The target was an endonuclease domain-containing protein from an Ignavibacteria bacterium, possibly just one domain of it.

Target sequence: MRNPYEQIDMIKIARQMRKKMTPAERKLWERLRGRRLGGFKFLRQHVVRDSIADFYCHELRLIIEVDGEAHQSPIQQERDDERDFQLAAHGYCTVRVSNADVLTDLDAVCERLLDLIYAEIDHLL

Its site combined a helical surface, running from Glu111 to Leu125 at the chain's end, with Arg31 and the loop from Gly34 to Phe40. The binder was a 67-residue minibinder that met this site with two helices.

Starting binder: MSAELKRAIKEFERAVRHHSERVAEILAAGGSLDDPKTVKQIAVLLQPVLNMGERLAEAAVAEARAQ

Here is the predicted structure of the unmutated complex.
């Protein structure tokens, strides 16, 4: 995609989302920031190609999404599916964690993320 | 000991275990240290160990300064 006005809009949206993290996103960020999870650097609300990732690790090309929506419109779901497919085609890995799990058992979420991180390292070989 | 330091120690131990296990698997599957591809694989596997070593040192320094 080569529409620079779409990229500018995405950057503005990402900046606003950084100001308004949900409680689950804030809890998870405290475990990710400063290389606290596995020693990997994560960025929050980061633009990756044509998408905004809740958290992104460039070293692993890993996207973490905190899923807080129970329902989305069918059109939005189709856009999300296509975006995930295009990202995967370009070597990005997307993992989704539930909002409820982050709020109720953050240690278990972080252990699962570490399992996925080590599996992704094996793929990069 | 703070929770942060305990997690850093645990994650460092995990990184070391993962590296050791994966290197052993590569060599058992016929990997050769004379093969640059094999050496590169082993070097990539070392990166989490190096990252967690730095993180562990930072957590230990932070705990020492808080005491």
């Amino acid at each position: 995609m080569r529409n620079p006005y779409e990229q500018i809009d995405m950057i503005k949206i990402a900046r606003q989302m950084r100001k308004k993290m949900t409680p689950a996103e804030r809890k998870l960020w405290e475990r990710l920031r400063g290389r606290r999870l596995g020693g990997f650097k994560f960025l929050r609300q980061h633009v990756v190609r044509d998408s905004i990732a809740d958290f992104y690790c460039h070293e692993l090309r890993l996207i973490i999404e905190v899923d807080g929506e129970a329902h989305q419109s069918p059109i939005q779901q189709e856009r999300d599916d296509e975006r995930d497919f295009q990202l995967a085609a370009h070597g990005y890995c997307t993992v989704r964690v539930s909002n409820a799990d982050v709020l109720t058992d953050l240690d278990a979420v972080c252990e699962r993320l570490l399992d996925l991180i080590y599996a992704e390292i094996d793929h990069l070989l | 000991m703070s929770a942060e330091l305990k997690r850093a120690i645990k994650e460092f131990e995990r990184a070391v275990r993962h590296h050791s296990e994966r290197v052993a698997e590569i060599l058992a599957a016929g990997g050769s240290l004379d093969d640059p591809k094999t050496v590169k694989q082993i070097a990539v596997l070392l990166q989490p160990v190096l990252n967690m070593g730095e993180r562990l040192a930072e957590a230990a320094v932070a705990e020492a300064r808080a005491q």

The binder's first helix supplied mostly charged and polar contacts, while its second lay against the target's loop, Tyr118, Ile121 and Leu125. Each design mutated the template, meaning the best binder so far. All structures and binding outcomes here were computed, and none came from measurement.

## Position 4: proline

Glu4→Pro, in the first helix, lowered predicted affinity. The glutamate had formed a salt bridge with the target's Arg36, and without it the complex could not be modelled confidently. Proline lacks the charge and can also disturb a helix, so either effect may have contributed.

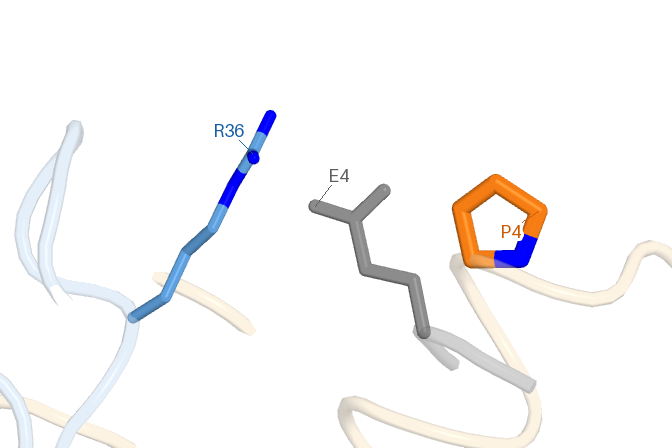
Glu4→Pro near the target's Arg36, with the old side chain gray, the new one orange and target residues blue. In every panel, a dashed line is a polar contact in that particular model; some don't hold up in repeat predictions, and the text doesn't count them.

## Position 52: leucine

With Met52→Leu, in the second helix, predicted affinity fell. Methionine had rested on the target's Gly38, whereas the mutant had no reliable placement. Branched leucine may fit against this loop less easily than slender, flexible methionine.

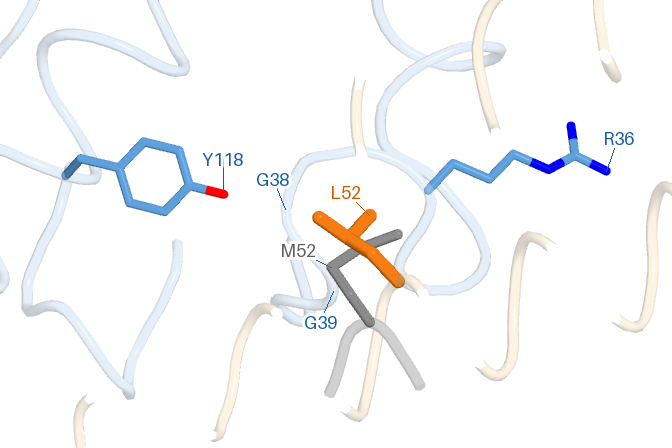
Met52→Leu with the target's Arg36, Gly38, Gly39 and Tyr118.

## Position 14: phenylalanine

Arg14→Phe, in the first helix, reduced predicted affinity. Arginine had made salt bridges with the target's Glu111 and Asp115 while lying against Leu114 and Tyr118. The mutant's binding mode was uncertain, perhaps because a ring offers packing surface but no partner for acids.

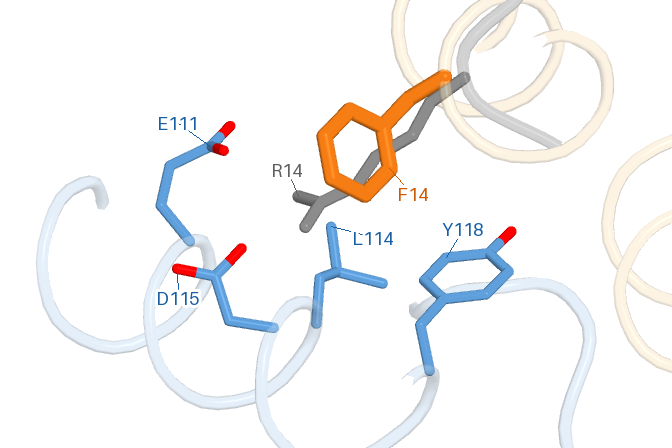
Arg14→Phe overlaid on the template, with the target's Glu111, Leu114, Asp115 and Tyr118.

## Position 14: glycine

Predicted affinity dropped with Arg14→Gly, and no dependable complex emerged. Glycine removed both the charge and the packing surface. Together with phenylalanine, this suggested a need for a long, positive side chain.

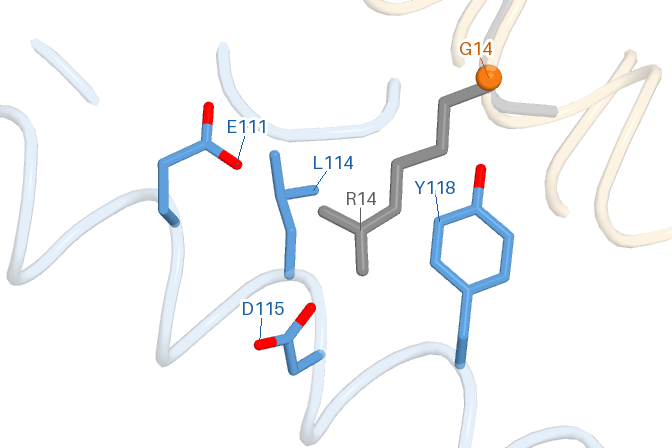
Arg14→Gly overlaid on the template, with the target's Glu111, Leu114, Asp115 and Tyr118.

## Position 44: isoleucine

Val44→Ile, in the second helix, raised predicted affinity sharply and became the template. Both residues touched the target's Leu125, so the contacts alone did not explain the gain. Isoleucine's extra carbon may have filled this hydrophobic patch more snugly.

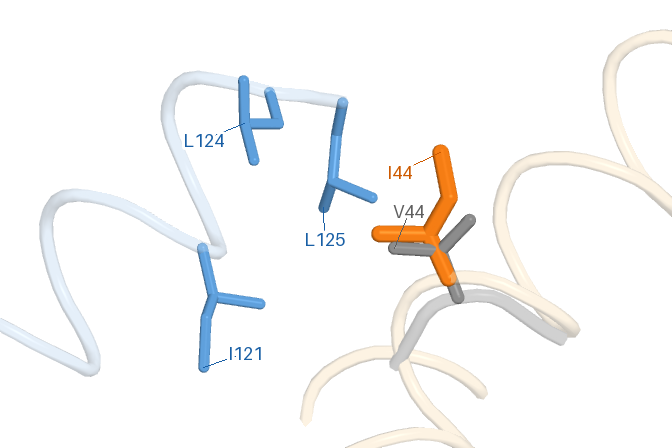
Val44→Ile beside the target's Ile121, Leu124 and Leu125.

## Position 22: lysine

Arg22→Lys, in the first helix, left predicted affinity about level, so arginine stayed. Either residue lay against the target's Asp122 and formed a salt bridge with it, suggesting that charge mattered more than shape.

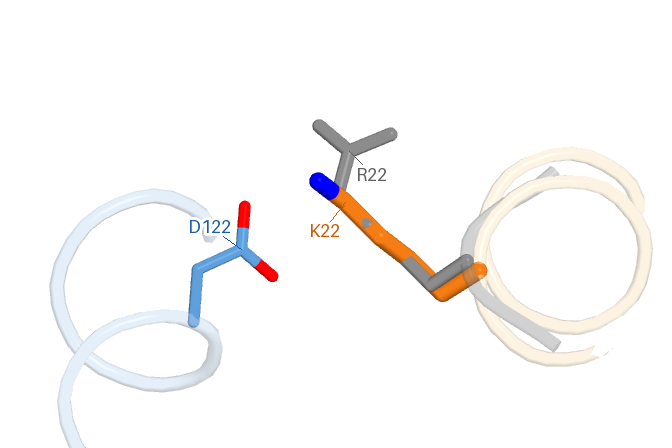
Arg22→Lys beside the target's Asp122.

## Position 4: arginine

Glu4→Arg cut predicted affinity steeply. The salt bridge with the target's Arg36 gave way to neighbouring positive charges, and the binder's Arg55 also lost contact with Arg36. Repulsion was the likely cause, consistent with both mutations here having removed a useful acid.

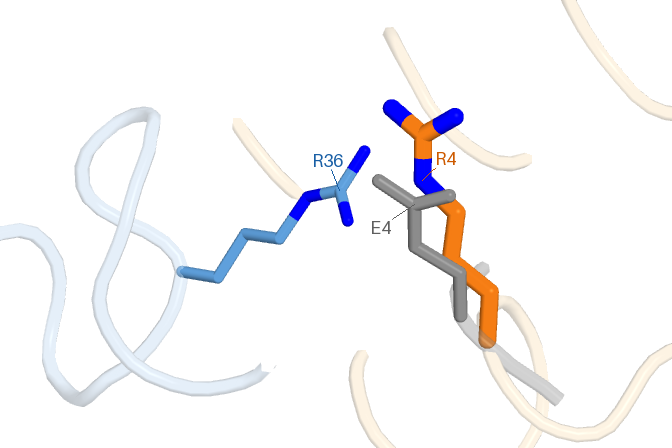
Glu4→Arg beside the target's Arg36.

## Position 11: glutamine

Predicted affinity rose with Glu11→Gln, in the first helix, and this mutation joined Ile44 in the template. Glutamine kept glutamate's packing on the target's Leu114 and its hydrogen bond to the Gly38 backbone, and added a bond to the Arg36 backbone. The binder's Arg14 also settled against the target's Asp115. An amide can both donate and accept hydrogen bonds, which plausibly suited the exposed loop backbone.

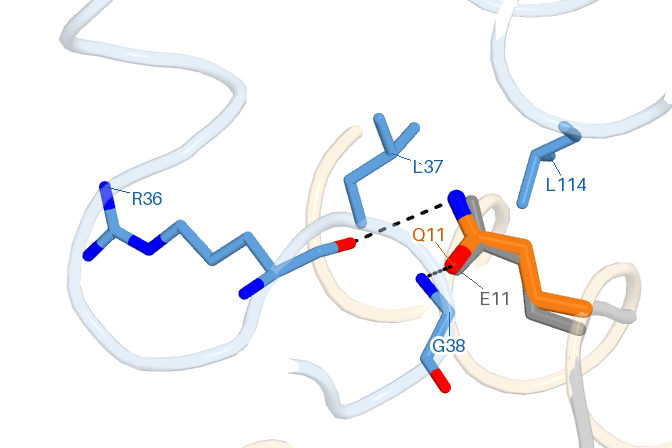
Glu11→Gln with the target's Arg36, Leu37, Gly38 and Leu114.

## Position 55: tyrosine

Arg55→Tyr, in the second helix, made little difference to predicted affinity and was not kept. Tyrosine still lay against the target's Arg36, without arginine's like charge. The binder's Gln41 gained a hydrogen bond to the target's Leu125 backbone, but Gln11 lost its bond to Arg36, so the changes may have cancelled.

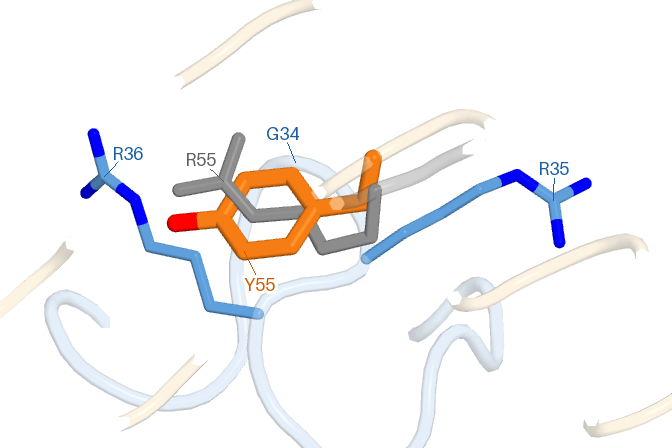
Arg55→Tyr near the target's Gly34, Arg35 and Arg36.

## Position 18: isoleucine

His18→Ile, in the first helix, brought a fall in predicted affinity. Isoleucine preserved the packing on the target's Tyr118 but could not replace histidine's hydrogen bond to Asp122. Hydrophobic contact alone was apparently insufficient beside this acid.

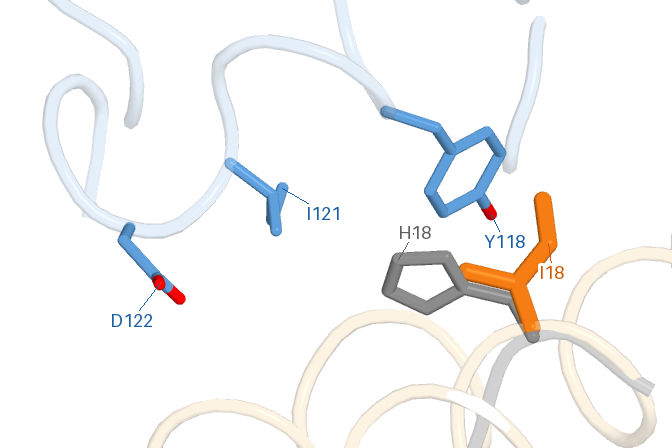
His18→Ile with the target's Tyr118, Ile121 and Asp122.

## Position 51: glycine

Asn51→Gly, in the second helix, increased predicted affinity and was carried forward with Ile44 and Gln11. Asparagine had pressed on the target's Gly39, which glycine only grazed. Elsewhere, the binder's Ala15 backbone gained a hydrogen bond to the target's Tyr118, and Gln47 met the target's Phe40. The binder's Arg14 lost its Glu111 salt bridge and its packing on Asp115. Removing the side chain may have let the binder seat better, outweighing those losses and glycine's usual cost in a helix.

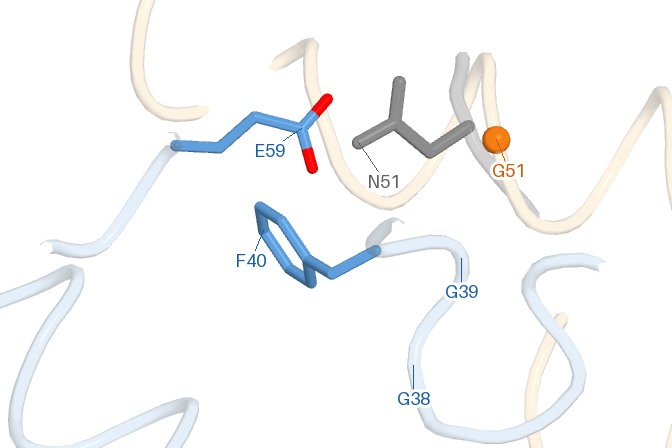
Asn51→Gly with the target's Gly38, Gly39, Phe40 and Glu59.

## Position 55: tryptophan

Predicted affinity fell heavily with Arg55→Trp. Tryptophan stayed against the target's Arg36, and the binder's Pro48 gained contact with Gly39. However, the binder's Arg14, Ala15 and Gln41 lost contacts with the target's Leu114, Tyr118 and Leu125, respectively. The large ring may have shifted the binder in a way tyrosine, tested on an earlier template, had not.

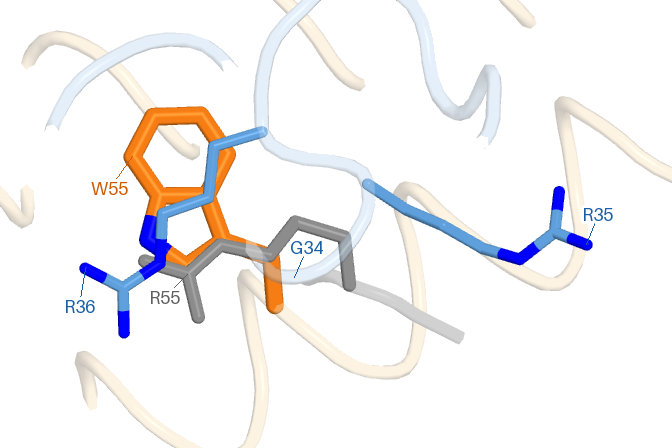
Arg55→Trp near the target's Gly34, Arg35 and Arg36.

## Position 15: leucine

Ala15→Leu, in the first helix, caused a large drop in predicted affinity. Alanine's backbone had hydrogen-bonded to the target's Tyr118, but the mutant could not be positioned with confidence. Leucine offers the same backbone groups, so crowding by its side chain was the likelier problem.

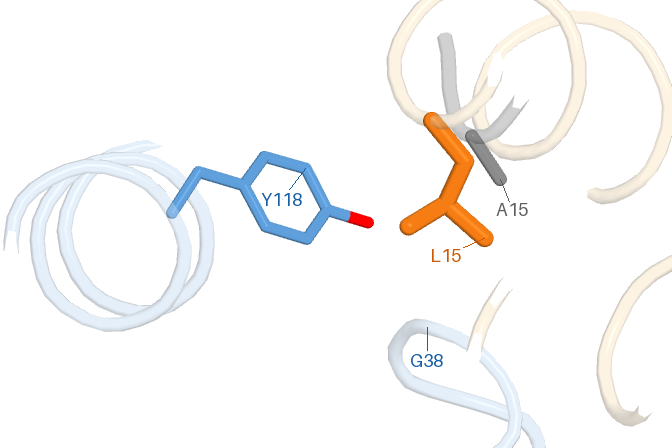
Ala15→Leu near the target's Gly38 and Tyr118.

## Position 55: glutamate

Arg55→Glu sent predicted affinity far down and left the binding mode unresolved. Replacing a like charge beside the target's Arg36 with an opposite one would ordinarily help, and the contacts did not explain the result. Shorter glutamate may have lost arginine's packing or competed with the binder's Glu4.

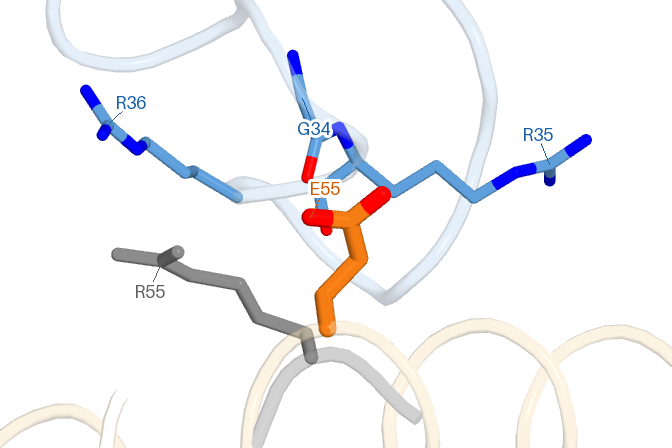
Arg55→Glu overlaid on the template, with the target's Gly34, Arg35 and Arg36.

## Position 22: lysine revisited

On the updated template, Arg22→Lys again left predicted affinity essentially unchanged, and arginine was retained. The salt bridge with the target's Asp122 persisted, supporting the view that either positive residue served.

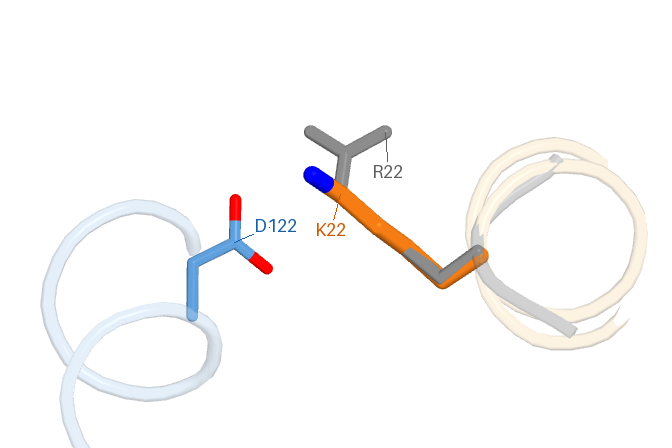
Arg22→Lys on the updated template, beside the target's Asp122.

## Position 44: phenylalanine

Predicted affinity held roughly steady with Ile44→Phe, which was not adopted. Isoleucine by now touched the target's Leu124 and Leu125, and phenylalanine reached Ile121 as well. Meanwhile the binder's Pro48 lost contact with Ile121, and Ala15 lost its bond to Tyr118. The ring seemed to trade contacts without a net gain.

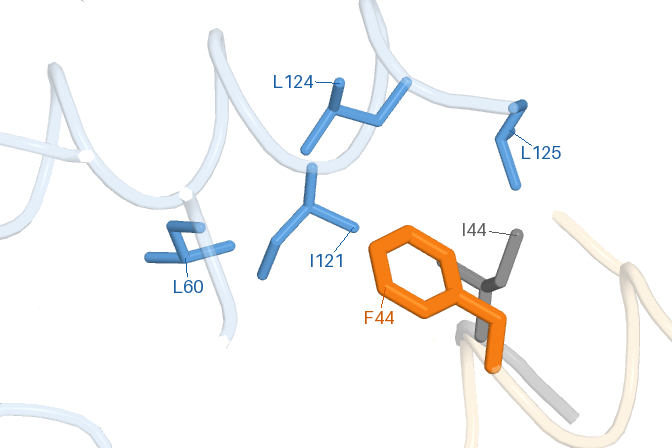
Ile44→Phe with the target's Leu60, Ile121, Leu124 and Leu125.

## Position 15: aspartate

Ala15→Asp lowered predicted affinity greatly, and no trustworthy arrangement replaced the one in which alanine's backbone bonded to the target's Tyr118. Burying a charge may have been costly, but the similar result with leucine pointed to a shared lack of room.

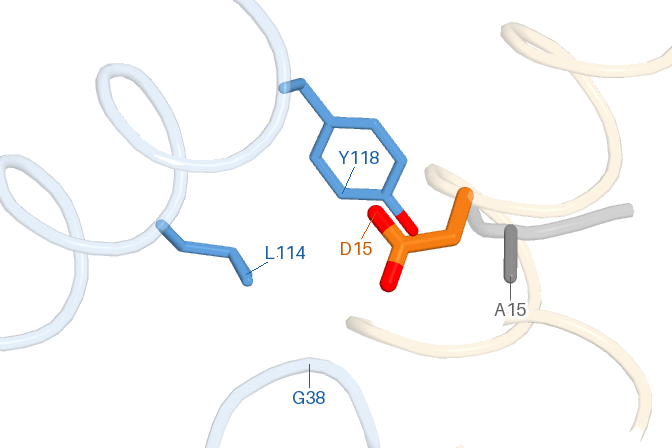
Ala15→Asp overlaid on the template, with the target's Gly38, Leu114 and Tyr118.

## What the target wants

The best design carried Glu11→Gln/Val44→Ile/Asn51→Gly. Its predicted affinity was far above that of the start, and its interface was modelled with confidence.

Final binder: MSAELKRAIKQFERAVRHHSERVAEILAAGGSLDDPKTVKQIAILLQPVLGMGERLAEAAVAEARAQ

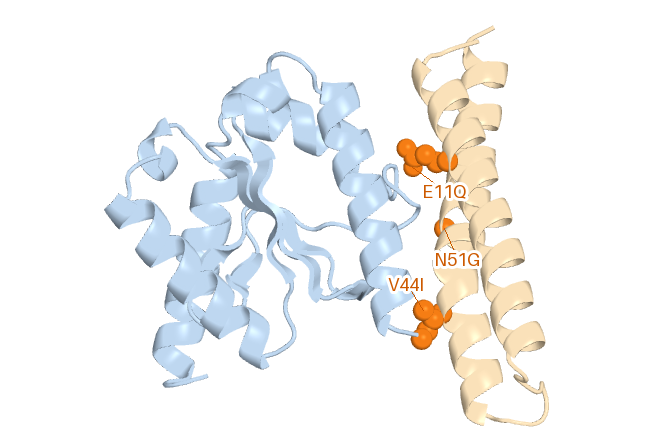
The final complex, with the target pale blue, the binder pale orange and the mutated side chains as orange spheres.

On the binder's first helix, the predictions favored matched polar chemistry: an acid at 4 for the target's Arg36, glutamine at 11 for the loop backbone, and arginine at 14 for Asp115, Leu114 and Tyr118. The target's Asp122 was best served by keeping histidine at binder position 18 and either arginine or lysine at 22.

On the second helix, they favored a hydrophobe larger than valine at 44, against the target's Leu124 and Leu125, with isoleucine sufficient. Glycine at 51 and methionine at 52 suited the target's Gly38–Gly39 stretch. The binder's Pro48 sat against the target's Phe40, Tyr118 and Ile121, though its importance was never tested.

The predictions argued against proline or a positive charge at binder position 4, enlarging Ala15, stripping the polar groups from 14 or 18, and leucine at 52. At 55, arginine or tyrosine was tolerated, while tryptophan and glutamate were strongly disfavored, so an apparent charge mismatch was not by itself a reason to mutate.